# Nanobody replacements at a riboflavin kinase interface

The target was riboflavin kinase from Alistipes.

Target sequence: MECIITGTVIHGKKLGRSLGFPTANLLIDPSLEIANGVYAGRVALTGKPYGALVNIGYNPTVPTGGKRLLEAHLLDFSGDLYGRTISVELVAFLRPEQKFASLDELRERIEQDKTEIIKILETC

Starting nanobody, numbered sequentially: EVQLVESGGGLVQPGRSLTLSCAASGFTSSAFLSGWYRQAPGKQRELVAAIMNRYPGYIDSVRGRFTISRDNAKNSIYLQMNSLRPEDTALYYCARQVFSRDSNTVRTYWGQGTQVTVSS

Here is the predicted structure of the unmutated complex.
Amino acid sequence: MECIITGTVIHGKKLGRSLGFPTANLLIDPSLEIANGVYAGRVALTGKPYGALVNIGYNPTVPTGGKRLLEAHLLDFSGDLYGRTISVELVAFLRPEQKFASLDELRERIEQDKTEIIKILETC
Amino acid sequence: EVQLVESGGGLVQPGRSLTLSCAASGFTSSAFLSGWYRQAPGKQRELVAAIMNRYPGYIDSVRGRFTISRDNAKNSIYLQMNSLRPEDTALYYCARQVFSRDSNTVRTYWGQGTQVTVSS
Repeated sequence: MECIITGTVIHGKKLGRSLGFPTANLLIDPSLEIANGVYAGRVALTGKPYGALVNIGYNPTVPTGGKRLLEAHLLDFSGDLYGRTISVELVAFLRPEQKFASLDELRERIEQDKTEIIKILETC
Repeated sequence: EVQLVESGGGLVQPGRSLTLSCAASGFTSSAFLSGWYRQAPGKQRELVAAIMNRYPGYIDSVRGRFTISRDNAKNSIYLQMNSLRPEDTALYYCARQVFSRDSNTVRTYWGQGTQVTVSS
């Protein structure tokens, strides 16, 4: 019924921060057959829930070799989660990963995703 | 034994519609994600549409033309494909992702596939 992924936050990528959506990143067990893509999620910190835009997949600029990542951008959250253990609940699947022709296109799509995620989480 | 059985494929002209069905049986736990993948000749299998809980998601090339839906009472999912194009030609697979409590893992189960051919 629920899919909850728990892990210790490793350093996020500089690209997400420069685009205005810093992420908490978790390594994914390679044996998990979760579909790659963009999800709506939730992360509870100290008992307070935060909505999250979650990507499961590879960073295309990272060396190959099976490093699958969960990247969670927490909505309405500021702070650094590096080294903390968090649990990410997957709530809805939005779309598969896709490549973008420019960083502006990527940023615009992420803003659209965030709007959709807010709507989804309000109806849960 | 778990089974996923697809039906509804066929040969159609561009612009026409098809409805794919996928019946699931033998599963002891509910899927957290159910979906349709497709594989065109010489290409990798790609996720086309998926539904998690009650929320559907799509690749951009089918958004607005394809609709995934689920009937929990019939343990079935459907793909309504409207305004079909030749590039939609592929073998379409139903897939179900299930959390395995025993191994704390997620597994994907596949159907055998149903052929959709869009040809003028």

All structures and binding changes described here came from a computational prediction for each variant, not from measurement.

## The CDR1 patch and the CDR2 strand contacts

The nanobody replacement F32I was predicted to improve binding. In CDR1, F32 had rested against target C3 and I34, and the isoleucine kept a clear contact with C3 only. In CDR3, however, T105 gained a contact with target S31, and V106 formed a backbone hydrogen bond with the same residue. The smaller hydrophobic side chain may have let CDR3 settle closer to the target. This mutant became the running best.

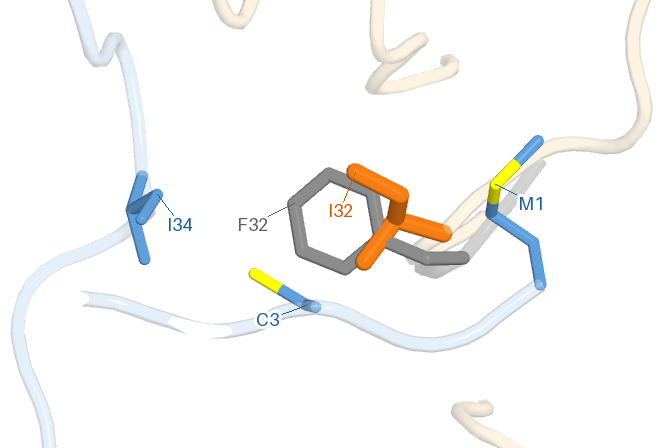
F32I is shown beside target M1, C3 and I34, with the old side chain in gray, the new one in orange and target residues in blue. Here and below, any dashes link polar atoms that lie close in one sampled model; the text counts only contacts that most of the models share.

For I32P/R107K, the predicted effect was strongly negative. Nanobody I32 had contacted target C3, while R107 in CDR3 had only grazed target E33. The mutant could not be placed reliably on the target, so its contacts were unknown. Proline restricts the backbone and may have distorted CDR1, but the replacements were not tested separately. Neither was kept.

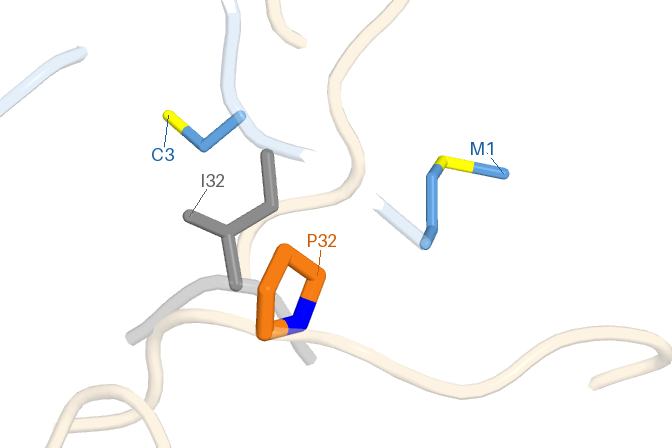
I32P is shown with target M1 and C3.

G57M, in CDR2, was predicted to destabilize the complex severely. The glycine had lain at the edge of contact with target F93 and L94, and methionine reached both as well as R95. Nanobody L47 gained a contact with target P96, but I59 lost its own. Also lost were the backbone hydrogen bond from Y58 to target L94 and the salt bridge from D60 to target R109. The added bulk probably pushed this stretch away from the target strand, and G57 was retained.

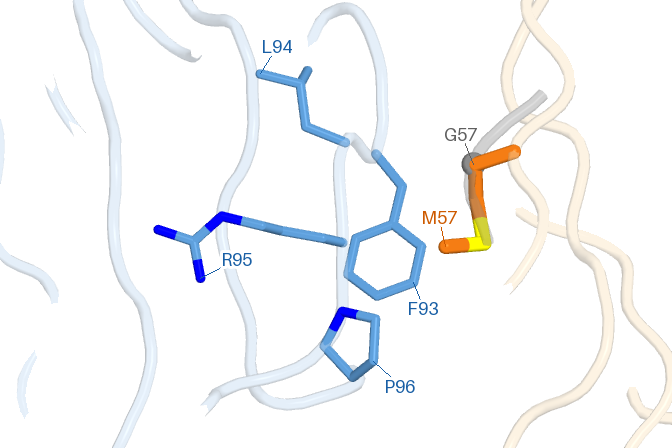
G57M is shown with target F93, L94, R95 and P96.

N53F, also in CDR2, was expected to hurt binding greatly. The asparagine had donated or accepted a hydrogen bond at the backbone of target V91, which a phenylalanine side chain cannot do. No dependable arrangement emerged for the mutant, so the lost bond and the bulk of the ring remained only plausible causes. The running best was unchanged.

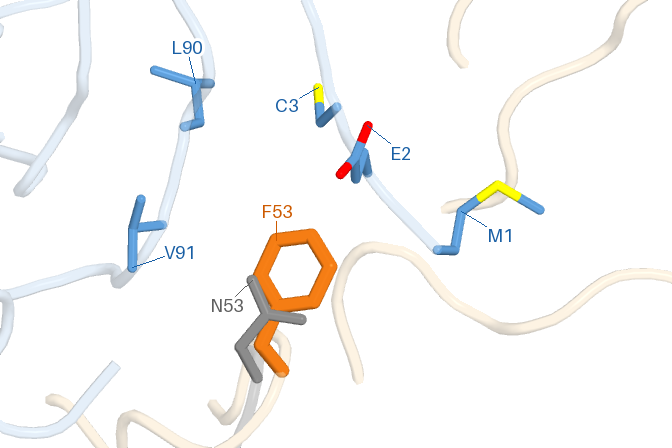
N53F is laid onto the earlier design's pose, near target M1, E2, C3, L90 and V91.

## CDR3 and the CDR2 backbone

The predicted effect of F99K, in CDR3, was positive. F99 had made no consistent contact with the target, whereas the lysine came just within reach of target E2. Elsewhere, nanobody L47 gained a contact with target P96 and Q97 a hydrogen bond to the backbone of target A35, while Y55 lost its contact with target C124. A positive charge near a glutamate may have contributed, although the direct contact was marginal. F99K joined F32I in the running best.

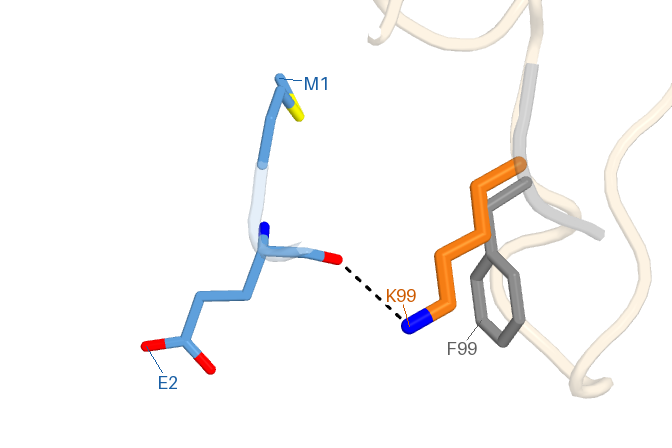
F99K is shown with target M1 and E2.

Y58I, in CDR2, was predicted to impair binding sharply. Both tyrosine and isoleucine made the same backbone hydrogen bond with target L94, so the contacts did not explain the result. The tyrosine may have supported the nanobody's own local structure, and it was kept.

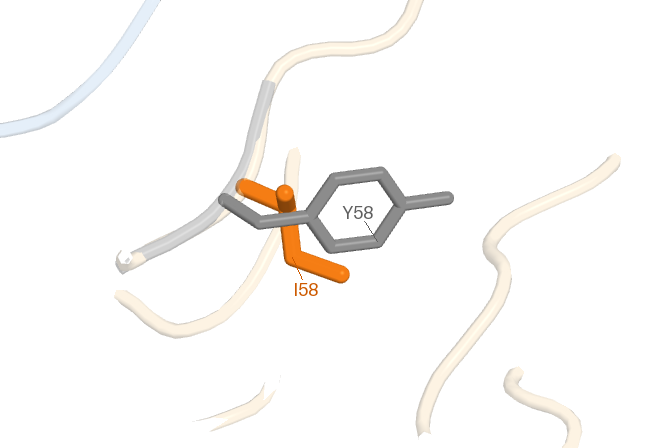
Y58I is shown alone, with no target residue close enough to be drawn.

With T105S, predicted binding stayed about the same. This CDR3 residue lay against target S31 as either threonine or serine, and nanobody Y55 regained its contact with target C124. The threonine methyl group therefore appeared to matter little. The replacement was not carried forward.

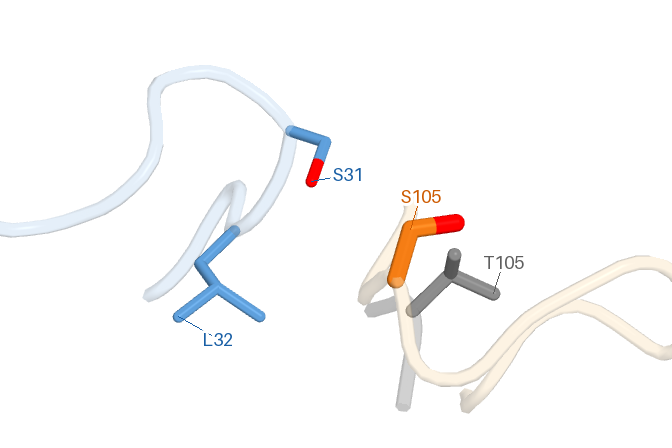
T105S is shown with target S31 and L32.

G57S/V106E was predicted to destabilize the complex greatly. G57 in CDR2 had skirted target F93 and L94. V106 in CDR3 had paired its backbone with target S31 and E33 and rested against L32 and I34. The mutant's position on the target was too uncertain to assign contacts. Serine may have crowded the strand, or glutamate may have been poorly suited to hydrophobic neighbors and the acidic target E33. These effects could not be separated, and both replacements were dropped.

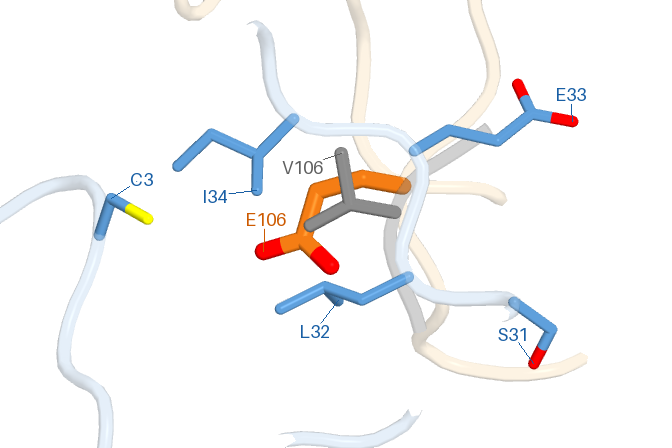
V106E is shown with target C3, S31, L32, E33 and I34.

## Around the target loop from S31 to A35

The CDR3 mutant Q97M/K99F was expected neither to help nor to hurt appreciably. Methionine preserved the glutamine's contacts with target I34 and A35 but lacked its hydrogen bond to the A35 backbone. Restoring F99 removed the marginal contact with target E2. Meanwhile, nanobody L33 gained a contact with target Y39, and Y55 with target C124. Since K99 had earlier been favored over phenylalanine, opposing effects may have cancelled. The running best stayed as it was.

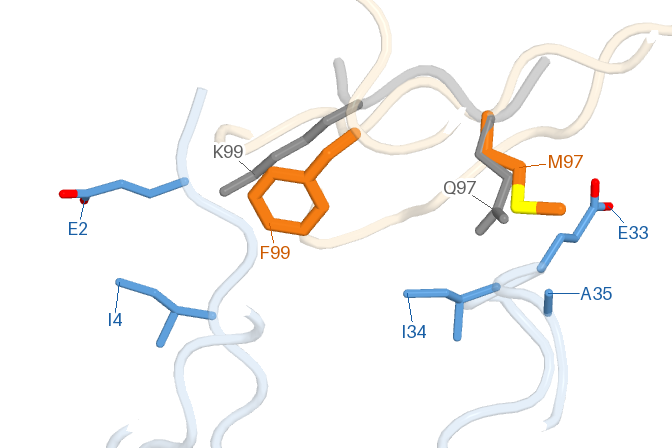
Q97M/K99F is shown with target E2, I4, E33, I34 and A35.

S29T/Q97S was predicted to stabilize the complex. Position 29, in CDR1, had no persistent target contact before or after. In CDR3, serine gave up the glutamine's close contacts and its hydrogen bond to target A35, and only brushed target E33 and I34. Nanobody I32 gained a contact with target M1, and L33 came against target I34 as V106 lost that contact. A shorter residue at 97 may have made room for CDR1, although a contribution from T29 could not be excluded. Both replacements entered the running best.

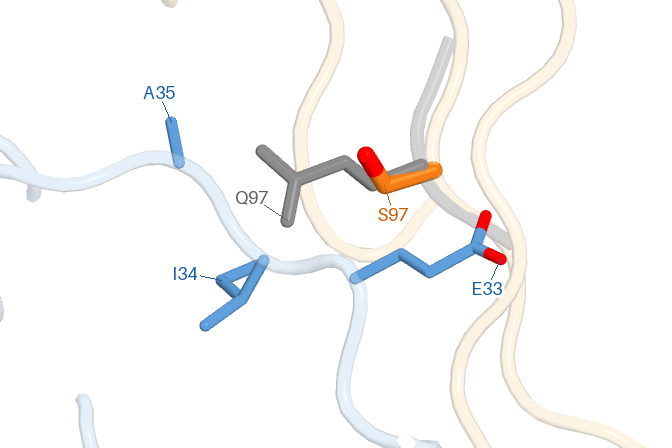
Q97S is shown with target E33, I34 and A35.

The predicted effect of V106L/T108N, in CDR3, was roughly neutral. Leucine kept the backbone hydrogen bonds with target S31 and E33 and extended its contacts from L32 to E33 and I34. N108 still bonded to target E33 through its own backbone, but it lay against that residue without threonine's hydrogen bond to the E33 backbone. Nanobody S97 gained such a bond instead. The broader contact brought no clear predicted benefit, and the mutant was not adopted.

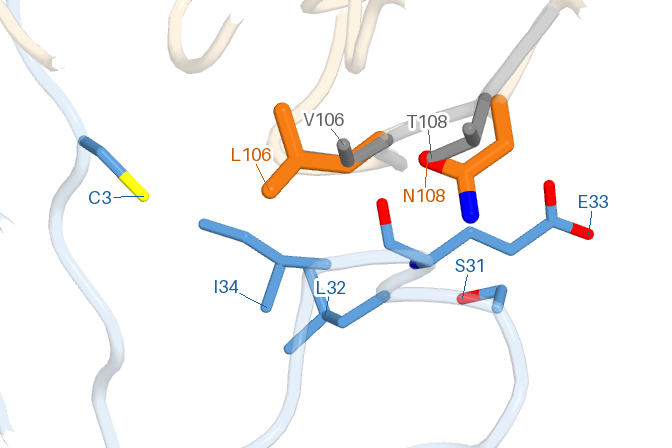
V106L/T108N is shown with target C3, S31, L32, E33 and I34.

T108N alone left predicted binding essentially unchanged. Here asparagine preserved the threonine's hydrogen bonding with target E33 and also leaned against that residue. Either small polar side chain seemed to suit the position, and T108 remained in the running best.

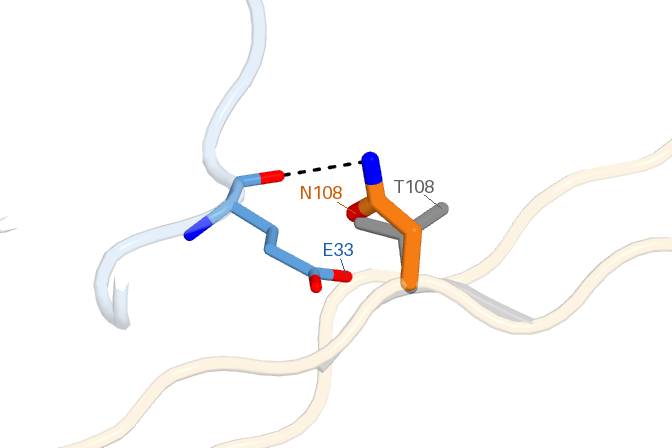
T108N is shown with target E33.

## The hydrophobic surface under CDR1 and CDR2

L33Y, in CDR1, was expected to hurt binding severely. The leucine had bridged target I34 in the loop and F93 in the strand. Tyrosine instead contacted target A35 and hydrogen-bonded to its backbone, while nanobody V106 regained target I34. The new polar contact apparently did not compensate for the lost hydrophobic bridge, so L33 was retained.

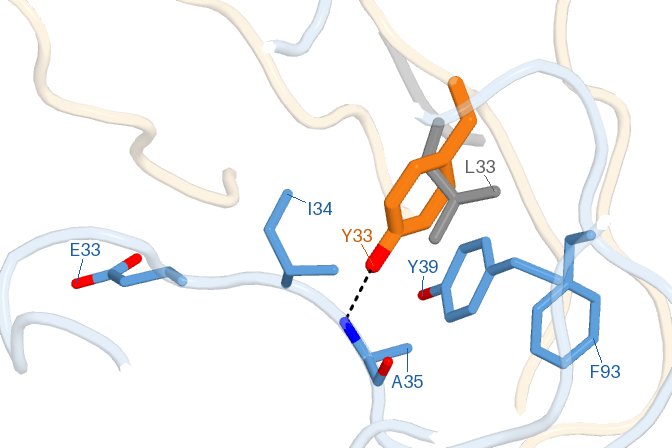
L33Y is shown with target E33, I34, A35, Y39 and F93.

Y55R/R107K was predicted to impair binding. In CDR2, Y55 had lain against target A92, I120 and C124 and hydrogen-bonded to T123 in the target helix. Arginine kept only the contacts with A92 and I120. The hydrogen bonds from nanobody R54 and Y58 to the backbones of target T123 and L94, respectively, also disappeared. Position 107 remained at the fringe of target E33 with either side chain. Y55R was thus the likelier cause, although it was not tested alone. Neither replacement was kept.

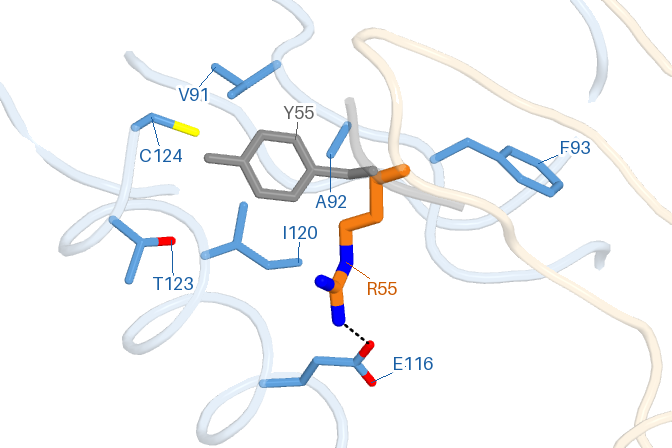
Y55R is shown with target residues including A92, I120, T123 and C124.

For M52W, in CDR2, the predicted effect was large and negative. Methionine had fitted among target Y39, L90, V91 and A92. Tryptophan lost V91 but added target C3, I34 and F93, along with a hydrogen bond to the L90 backbone. At the same time, nanobody L33 lost its contacts with target I34 and F93, and Y58 lost its backbone bond to target L94. The rigid ring seemed to gain its contacts by displacing its neighbors, and M52 stayed.

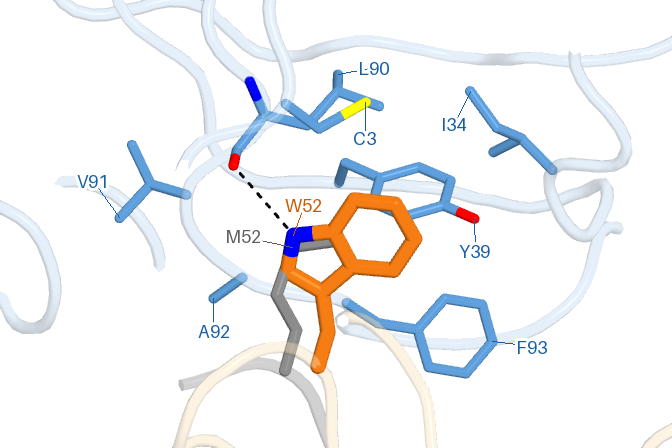
M52W is shown with target C3, I34, Y39 and L90 through F93.

The reversion I32F, in CDR1, was predicted to destabilize the complex. In the running best, isoleucine contacted target M1, C3 and I34, whereas phenylalanine reached only M1 and C3. Nanobody L33 also lost target I34, L47 lost target P96, and Y58 lost its backbone bond to target L94. Together with the first mutant, this suggested that the aliphatic side chain fitted better than the ring in both backgrounds. I32 was retained.

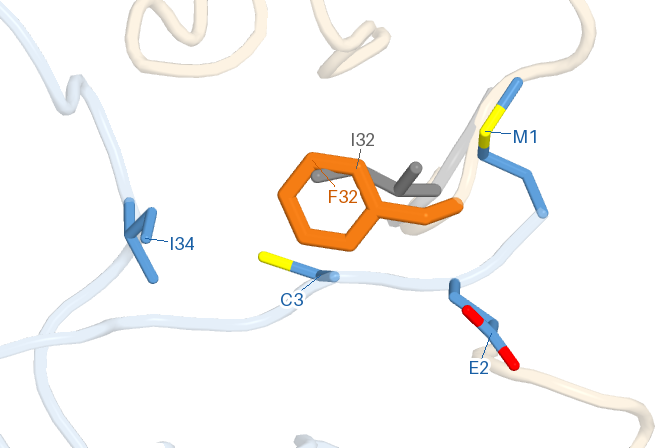
I32F is shown with target M1, E2, C3 and I34.

## The interface as a whole

The best design overall carried S29T/F32I/Q97S/F99K. It was predicted to bind far better than the starting nanobody, and its interface was modelled with confidence.

Final sequence: EVQLVESGGGLVQPGRSLTLSCAASGFTTSAILSGWYRQAPGKQRELVAAIMNRYPGYIDSVRGRFTISRDNAKNSIYLQMNSLRPEDTALYYCARSVKSRDSNTVRTYWGQGTQVTVSS

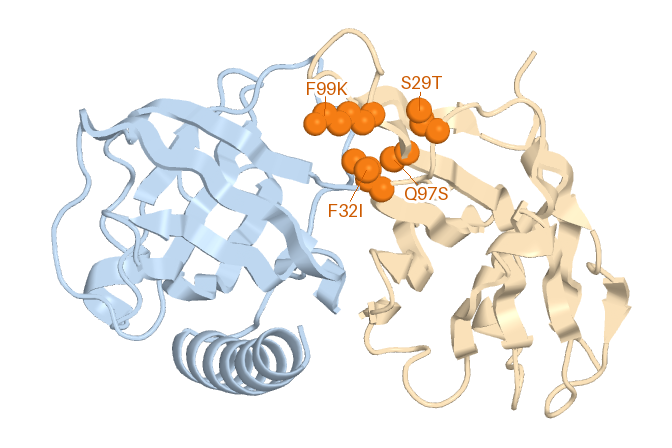
The final complex is shown with the target in pale blue, the nanobody in pale orange and the side chains that differ from the start as orange spheres.

The predictions favored medium-sized, nonaromatic hydrophobic residues at the center of the interface. These were nanobody I32 against target M1, C3 and I34, L33 between target I34 and F93, and M52 against target Y39 and L90 through A92. Nanobody L47, A50 and I59 extended this surface over target F93 and P96, and D60 formed a salt bridge with target R109, although none of these positions was varied.

Around that center, the favored designs kept N53 for its hydrogen bond to target V91 and Y55 against the target helix. They also kept glycine at 57 and tyrosine at 58, where the nanobody backbone paired with target L94. CDR3 held target S31 and E33 largely through backbone hydrogen bonds and tolerated conservative replacements at 105, 106 and 108. Lysine was preferred to phenylalanine at 99 when changed alone, and serine at 97 was favored in combination with T29.

The predictions argued against aromatic residues at nanobody positions 32, 33, 52 and 53, bulk at 57 and isoleucine at 58. Proline at 32, arginine at 55, serine at 57 and glutamate at 106 were also suspect, though each was seen only in a double mutant. Overall, the modelled interface favored side chains that preserved their neighbors' fit and backbone pairing over larger ones that simply touched more of the target.